# An antibody Fv against a Dokdonia biotin/lipoyl-containing protein

The starting design is an antibody Fv whose heavy chain does most of the work, lying across a strand and neighbouring loops of a biotin/lipoyl-containing protein from Dokdonia. All structures and binding effects here are computed, and none has been checked by experiment.

Target, possibly a single domain: MSSPNIITFKCPPGMNADDSVTVDKLTITLNQKVKKGQLLAILSSGNYEVEITAESDGIITELLIEEDQILHRNDIMWKIKTINIAN

Starting design: VH: QVQLVQSGAEVKKPGASVKVSCKASGYTFTYQAIHWVRQAPGQGLEWMGTIKLVTGKANYAQKFQGRVSMTRDTSTSTVYMELSSLRYEDTAVYYCARLRAYLPSSSDGHIKEFIDYWGQGTLVTVSS VL: QSVLTQPASVSGSPGQSITISCTGTSSDVFRYNYVSWYQQHPGKAPKLMIYEFSKRPSGVSSRFSGSKSGNTASLTISGLQAEDEADYYCFSQISSTTDVFGGGTKLTVL

Folding the sequences together gives this model.
Amino acid sequence: MSSPNIITFKCPPGMNADDSVTVDKLTITLNQKVKKGQLLAILSSGNYEVEITAESDGIITELLIEEDQILHRNDIMWKIKTINIAN
Amino acid sequence: QVQLVQSGAEVKKPGASVKVSCKASGYTFTYQAIHWVRQAPGQGLEWMGTIKLVTGKANYAQKFQGRVSMTRDTSTSTVYMELSSLRYEDTAVYYCARLRAYLPSSSDGHIKEFIDYWGQGTLVTVSS
Amino acid sequence: QSVLTQPASVSGSPGQSITISCTGTSSDVFRYNYVSWYQQHPGKAPKLMIYEFSKRPSGVSSRFSGSKSGNTASLTISGLQAEDEADYYCFSQISSTTDVFGGGTKLTVL
């Protein structure tokens, strides 16, 4: 059994520190298994649609946002329990 | 392969409107915003506005506010730019362009952006 | 408000290096981040040459490089060749909802 750890993903800054970020699309649900590179959300910031993808395999253990929600820098969005294959 | 294919050249009279289409292929249409950029003969590139394709919301350059409308049709992967109340100075080549934006891995969380693909351009001529 | 200012023209001989500047105020460049550079040959759509001030997309010659110092971004072309003769534009945003191109620089290869 791998040794999991928990990765917390926080809302990045917008175009500048004062801009808010909108959740345009949320492609995950709580307890969903995700793979590295899988699309998790599309965030809107200024003129941009920003793709957010998983950096590792894991399971969504907390999902703290919903579509159309307005976020600010450092708002916690989700947590992923990763699966490390030690050795 | 990513392609942006625009509608053909148009000739319009002053006071009319023009609607230019831009059909995207080779990628998931709604994942990147589209810029519209024009270029009058002998002149530089001029940003007109940007449409975000998940929501259909657009931001327009102040110069075109009230005369420009940008829409999209997700079922055909097509973006439209409509410019109304045409004047002689609106004679230009009109480009659609894909705005790539991504979150770099890890450290500072700053969003990175650039235009990676351009349509072939649509000449709109305004003459009496 | 300041826009992105480029020289109207630059020239160089084959084999030389040339640099094209793109100057904005510090607040414009810093506030809305990165500068990208586009090459346009006559009658053609622009092509991305440099993004994030200094990164080169796949398929762009290593003769093209970019840099930043303060509120000035620079595009440098080394080993100048005839096909480099084109117009060059810098691009950045000036607010969260507004983008701008520099005025463009005509590069002549003599």
């Amino acid at each position: 059994m791998s040794s999991p750890n928990i990765i917390t993903f926080k809302c990045p800054p917008g175009m500048n520190a004062d801009d808010s970020v909108t959740v345009d699309k949320l492609t995950i649900t709580l307890n969903q298994k995700v793979k590295k590179g899988q699309l998790l959300a599309i965030l809107s910031s200024g003129n941009y649609e920003v793709e957010i993808t998983a950096e590792s395999d894991g399971i969504i253990t907390e999902l703290l946002i919903e579509e159309d929600q307005i976020l600010h820098r450092n708002d916690i969005m989700w947590k992923i329990k990763t699966i490390n294959i030690a050795n | 392969q990513v392609q942006l294919v625009q509608s053909g050249a148009e000739v319009k009279k002053p006071g009319a409107s023009v609607k230019v289409s831009c059909k995207a292929s080779g990628y998931t249409f709604t994942y990147q915003a589209i810029h519209w950029v024009r270029q009058a003969p002998g002149q530089g590139l001029e940003w007109m506005g940007t449409i975000k394709l998940v929501t259909g919301k657009a931001n327009y350059a102040q110069k075109f506010q009230g005369r420009v409308s940008m829409t999209r049709d997700t079922s055909t992967s097509t973006v439209y730019m409509e410019l109304s109340s045409l004047r002689y100075e609106d004679t230009a080549v009109y480009y659609c362009a894909r705005l790539r934006a991504y979150l770099p891995s890890s450290s500072d969380g700053h969003i990175k952006e650039f235009i990676d693909y351009w349509g072939q351009g649509t000449l709109v001529t305004v003459s009496s | 408000q300041s826009v992105l200012t480029q020289p109207a023209s630059v020239s160089g001989s084959p084999g030389q290096s040339i640099t094209i500047s793109c100057t904005g105020t510090s607040s414009d460049v810093f506030r809305y981040n990165y500068v990208s550079w586009y090459q346009q040959h006559p009658g053609k759509a622009p092509k991305l040459m440099i993004y994030e001030f200094s990164k080169r997309p796949s398929g762009v010659s290593s003769r093209f490089s970019g840099s930043k110092s303060g509120n000035t971004a620079s595009l440098t072309i080394s080993g100048l060749q005839a096909e480099d003769e084109a117009d060059y534009y810098c691009f950045s945003q000036i607010s969260s909802t507004t983008d701008v191109f520099g005025g463009g620089t005509k590069l002549t290869v003599l």

Numbering is sequential along each chain, not by an antibody scheme. Target N47 and Y48 sit between heavy CDR-H2, heavy CDR-H3 and light CDR-L3. CDR-H3 also covers target F9, P12, V50 and I52, while CDR-H1 meets target L39, I42 and E51. Each variant is built on, and compared with, the best design so far, called the template.

## CDR-H2 and its neighbours

Problem: Heavy T55 in CDR-H2 grazes target D24 and E49, and heavy L103 in CDR-H3 packs against target F9, P12 and I52. Is the variant with T55->R and L103->V predicted to bind more strongly?

Solution: Yes, it appears to, and it becomes the template. R55 forms salt bridges with target D24 and D68 and hydrogen-bonds to the V23 backbone. V103 keeps target P12 and I52 but loses F9. Target E51 gains a salt bridge with heavy R100 and a backbone hydrogen bond with heavy A101. A long cation plausibly suits the acidic patch, but neither mutation is tested alone.

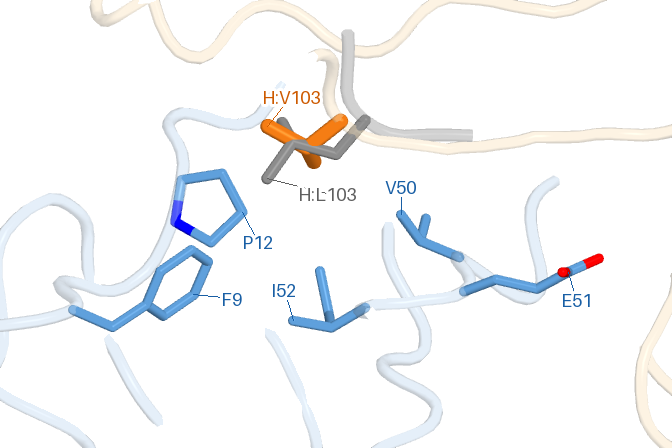
Heavy L103->V near target F9, P12, V50, E51 and I52, with the old side chain gray, the new one orange and target residues blue. Only one of the repeated predictions is pictured each time, with dashes for its possible hydrogen bonds; only those that persist from model to model count as bonds in the text.

Problem: Light T97 in CDR-L3 hydrogen-bonds through its backbone to target N47. Is the T97->I variant expected to be a stronger binder?

Solution: No, it is probably weaker in the model, so the template stays. I97 keeps that bond and adds packing against target G46. However, heavy R100 and A101 lose their new links to target E51, which may outweigh the gain.

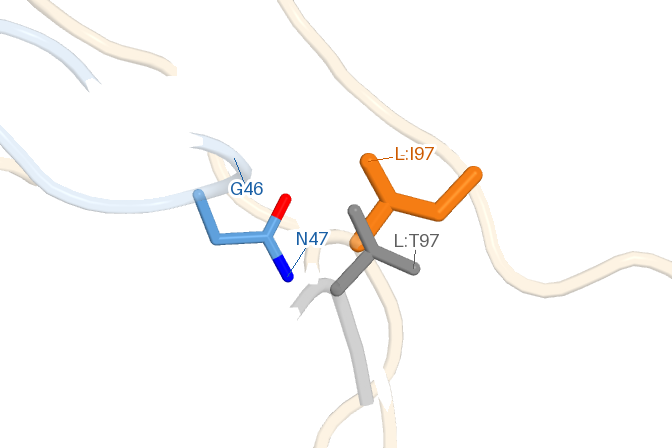
Light T97->I beside target G46 and N47.

Problem: Heavy K52 in CDR-H2 hydrogen-bonds to target S44 and the G46 backbone, and lies along G46 to E49. Does K52->L compromise predicted recognition?

Solution: Yes, predicted recognition suffers, and K52 stays. Leucine still packs against target N47, Y48 and E49 but makes neither hydrogen bond. The site seems to need a polar tip as well as a hydrocarbon stem.

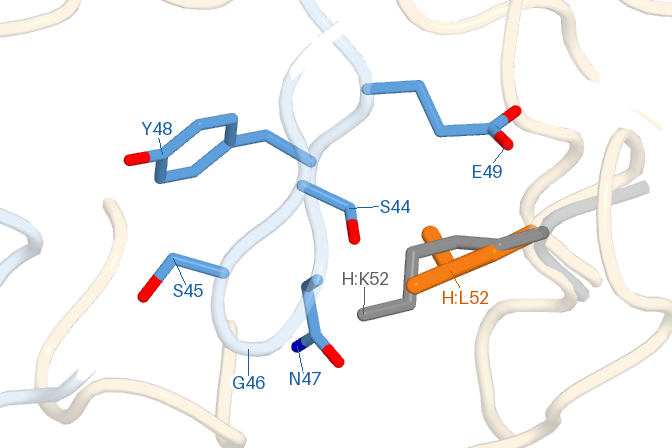
Heavy K52->L beside target S44 through E49.

## CDR-H3 and the region around target E51

Problem: Heavy G109 in CDR-H3 only brushes target P12 and P13. State whether G109->P is favourable or unfavourable for modelled binding.

Solution: Favourable in the model, and P109 joins the template. Its ring rests on target P13. Heavy V103 and S106 now reach target F9, and the S106 backbone hydrogen-bonds to target E55. Proline restricts the backbone, so it may steady the loop in a shape that fits.

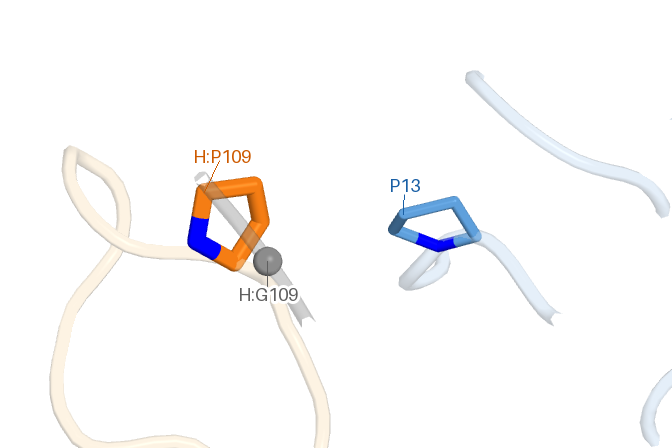
Heavy G109->P next to target P13.

Problem: Heavy L99 in CDR-H3 packs against target Y48. Does L99->F reduce the predicted hold on the target?

Solution: No, the predicted hold is about the same, and L99 stays. F99 touches both target N47 and Y48, but heavy V103 loses a backbone bond to target E51 and heavy P109 leaves target P13. The gains and losses may cancel.

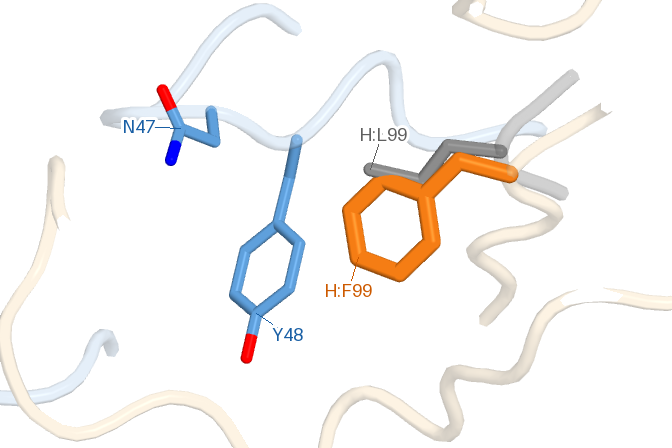
Heavy L99->F beside target N47 and Y48.

Problem: Heavy Y102 in CDR-H3 packs against target E51. Should the Y102->S variant be considered a predicted downgrade from the template?

Solution: Yes, a large predicted downgrade, and it is dropped. Serine makes only glancing contact with target V50, and target E51 loses its hydrogen bond with heavy Q32 and salt bridge with heavy R100. The aromatic ring probably helps position E51 among these partners.

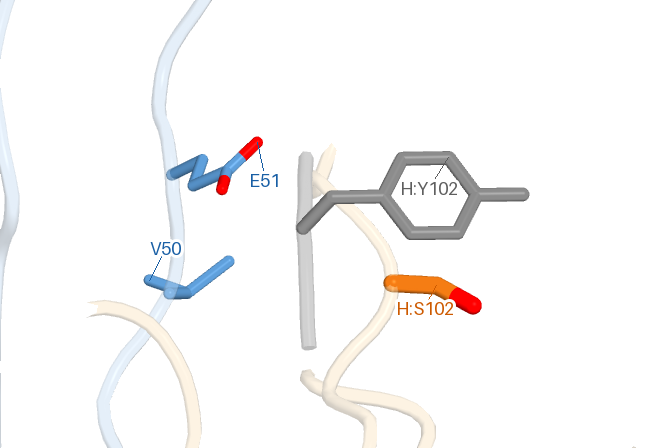
Heavy Y102->S near target V50 and E51.

Problem: Heavy Q32 in CDR-H1 hydrogen-bonds to target E51. Is the Q32->M variant predicted to bind more strongly?

Solution: No, it appears comparable, so Q32 remains. Methionine gives up the bond and just skims target E49 and E51. That bond therefore seems dispensable, and its loss alone is unlikely to explain the serine result.

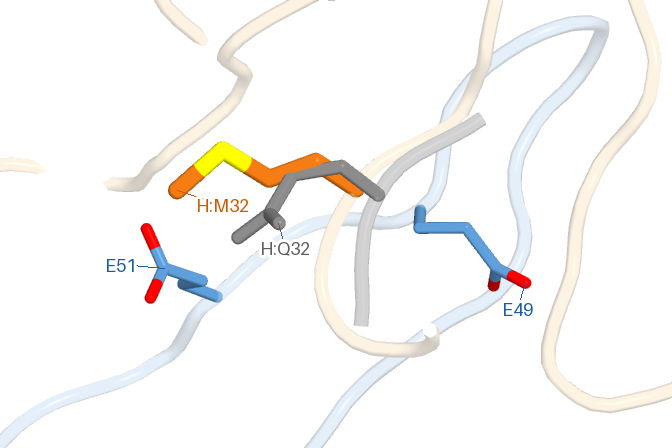
Heavy Q32->M near target E49 and E51.

Problem: In CDR-H3, heavy A101 packs against target Y48 and V50 and pairs with the E51 backbone, while heavy I111 contacts target P12 and V50. Is the variant with A101->N and I111->M expected to be a stronger binder?

Solution: No, it is predicted to be far weaker and is discarded. N101 touches target Y48, E49 and V50 but loses the backbone bond, and M111 shifts to target G14 and S45. Heavy V103 loses its backbone bond to target E51, and heavy S106 leaves target F9 and E55. The loop seems to be unseated, though either mutation could be responsible.

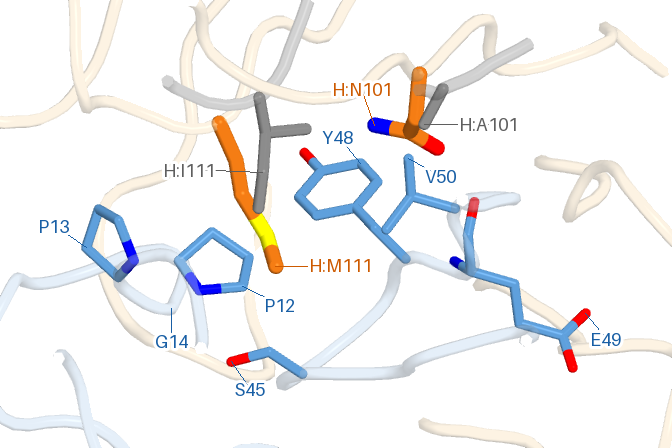
Heavy I111->M and A101->N among target P12, P13, G14, S45, Y48, E49 and V50.

## Target N47 and the rim of the interface

Problem: Heavy T50 in CDR-H2 packs against target N47. Does T50->D compromise predicted recognition?

Solution: No, predicted recognition improves, and D50 enters the template. It still packs against target N47, while heavy H35 now hydrogen-bonds to the N47 backbone and touches target Y48. Heavy Y31 also reaches target K25. The hydrogen bonds from heavy K52 to target S44 and from light Q93 to target Y48 disappear. The benefit may be indirect, with aspartate reorganizing its neighbours.

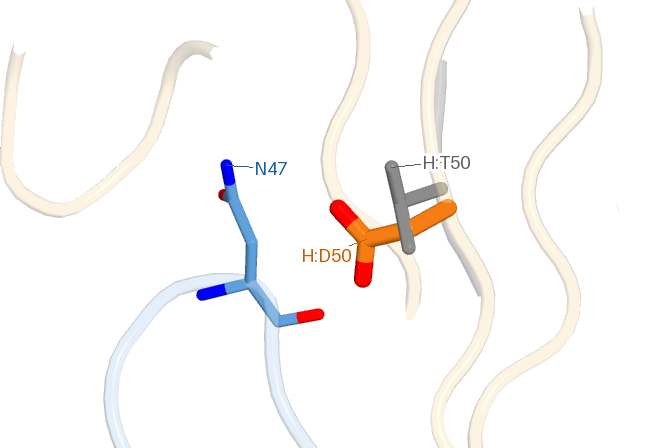
Heavy T50->D beside target N47.

Problem: Light R31 in CDR-L1 has no stable contact with the target. State whether R31->N is favourable or unfavourable for modelled binding.

Solution: Neither; it looks neutral in the model and is not kept. N31 makes no stable contact either, which probably explains the indifference.

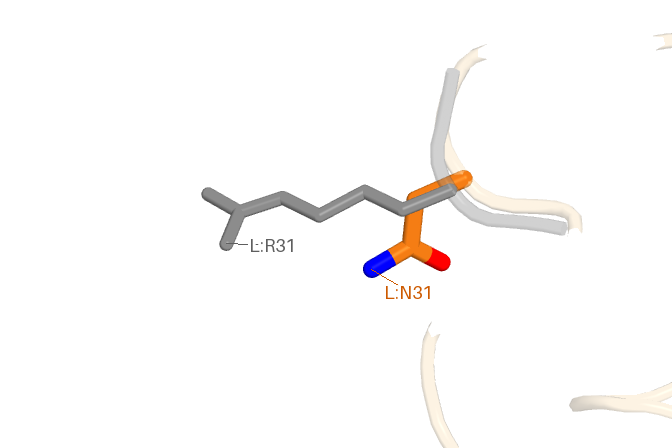
Light R31->N, with no target residue close enough to draw.

Problem: Heavy Y31 in CDR-H1 lies against target K25, L39 and I42. Does Y31->H reduce the predicted hold on the target?

Solution: Yes, the predicted hold is reduced, and Y31 stays. Histidine keeps target L39 and I42 but trades K25 for E51. Its smaller, more polar ring may cover this largely nonpolar patch less well.

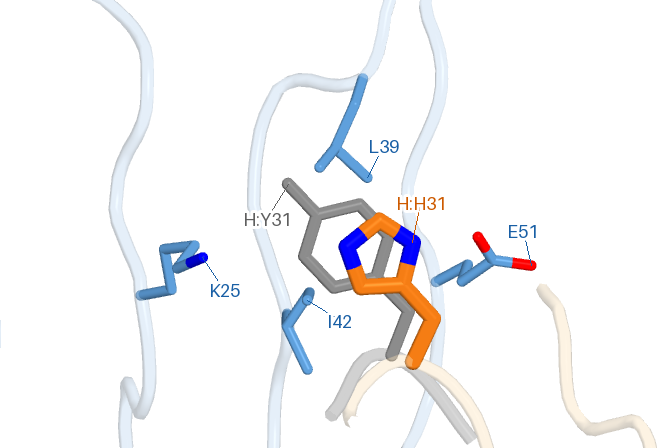
Heavy Y31->H near target K25, L39, I42 and E51.

Problem: Heavy V54 in CDR-H2 packs against target D24. Should the V54->L variant be considered a predicted downgrade?

Solution: No, the model shows essentially a lateral move, and V54 remains. Leucine adds packing against target I42 and E49 and a backbone hydrogen bond to E49, while heavy H110 leaves target P13. There seems to be room for a larger side chain, but little reward.

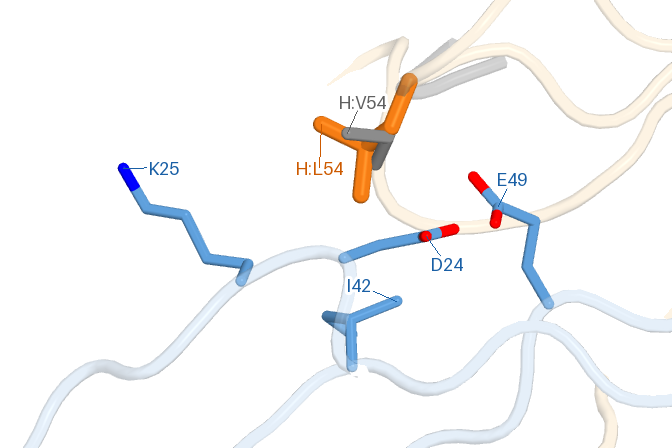
Heavy V54->L near target D24, K25, I42 and E49.

## Around target Y48 and I42

Problem: Heavy A101 still sits against target Y48 and V50, paired with the E51 backbone. Is the A101->I variant predicted to bind more strongly?

Solution: No, it appears to bind far more weakly and is set aside. The model cannot place it reliably, so its contacts cannot be read. A branched side chain may not fit where the backbones meet so closely, which would be consistent with the asparagine variant.

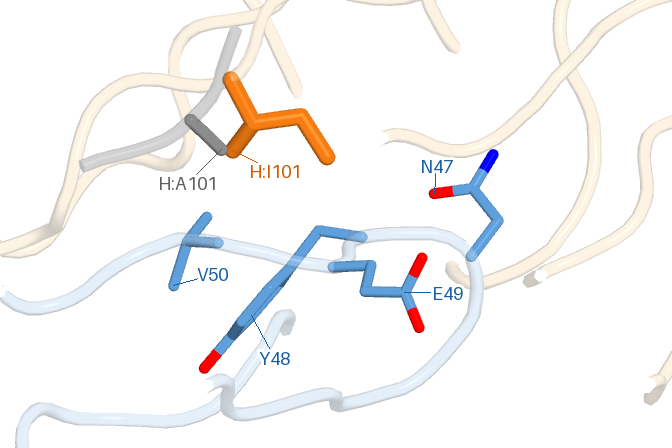
Heavy A101->I near target N47, Y48, E49 and V50.

Problem: Light Q93 in CDR-L3 packs against target M15 and Y48. Is the Q93->V variant expected to be a stronger binder?

Solution: No, it is predicted to be weaker, so Q93 stays. Valine keeps both contacts and adds target N47. Yet heavy H35 leaves target Y48, heavy Y31 leaves target K25, and heavy N59 loses its bond to the target G46 backbone. The shorter side chain may shift how the whole Fv sits.

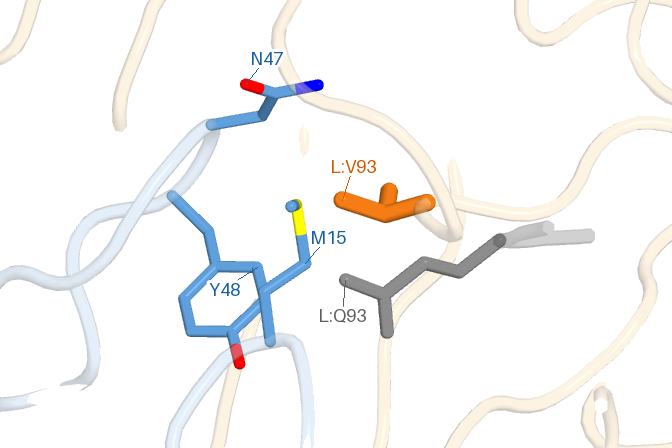
Light Q93->V near target M15, N47 and Y48.

Problem: Heavy Y31 touches target K25, L39 and I42, while light R31 has no stable contact. Does combining heavy Y31->H with light R31->N compromise predicted recognition?

Solution: No, predicted recognition is about unchanged, and the template stands. Heavy H31 retains only target I42, and light N31 makes no stable contact. The contacts do not explain why the pair escapes the penalty of histidine alone, so the preference for tyrosine is tentative.

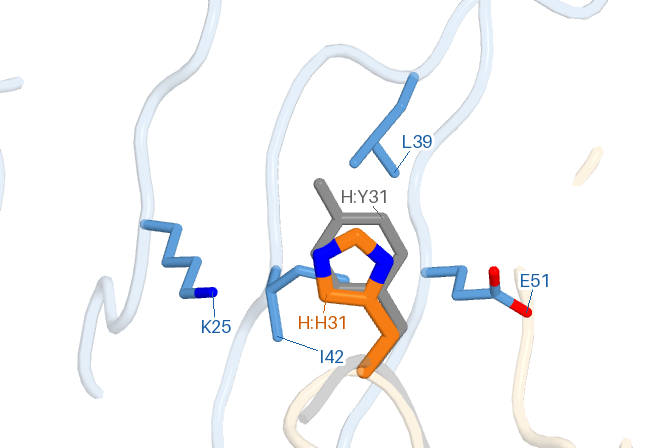
Heavy Y31->H in the double variant, near target K25, L39, I42 and E51.

## The assembled design

The best design carries heavy T50->D, T55->R, L103->V and G109->P, with the light chain unchanged. Its interface is modelled with confidence, and it is predicted to bind far better than the starting design.

Final design: VH: QVQLVQSGAEVKKPGASVKVSCKASGYTFTYQAIHWVRQAPGQGLEWMGDIKLVRGKANYAQKFQGRVSMTRDTSTSTVYMELSSLRYEDTAVYYCARLRAYVPSSSDPHIKEFIDYWGQGTLVTVSS VL: QSVLTQPASVSGSPGQSITISCTGTSSDVFRYNYVSWYQQHPGKAPKLMIYEFSKRPSGVSSRFSGSKSGNTASLTISGLQAEDEADYYCFSQISSTTDVFGGGTKLTVL

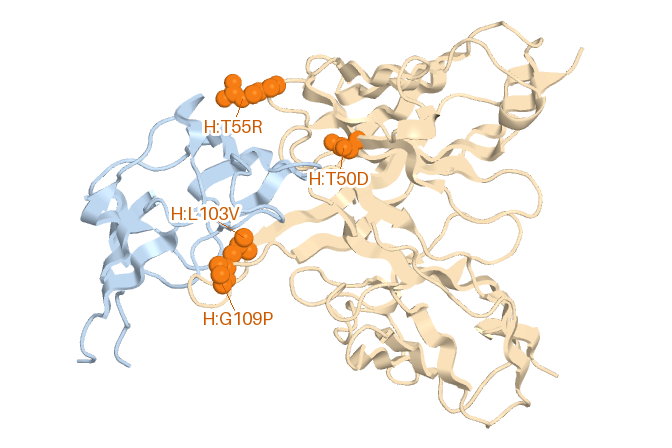
The whole final complex, with the target pale blue, the binder pale orange and side chains that differ from the start as orange spheres.

## What this target wants

The predictions centre on target G46 to E51. Around its G46, N47 and Y48, they favor polar partners: lysine at heavy 52, aspartate at heavy 50 alongside heavy H35, and glutamine at light 93. Along target V50 and E51, they favor a small residue at heavy 101, backbone pairing, the aromatic ring of heavy Y102 and a salt bridge from heavy R100.

At the edges, they favor proline at heavy 109 against target P13 and, less firmly, tyrosine at heavy 31 over target L39 and I42. Arginine at heavy 55 facing target D24 and D68, and valine at heavy 103 by target P12 and I52, are supported only as a pair.

The predictions argue against enlarging heavy 101, cutting heavy 102 down to serine, or placing aliphatic side chains at heavy 52, light 93 and probably light 97. Extra bulk at heavy 54 or 99 brings no predicted gain, so a new contact is best judged by what happens to the rest of the interface.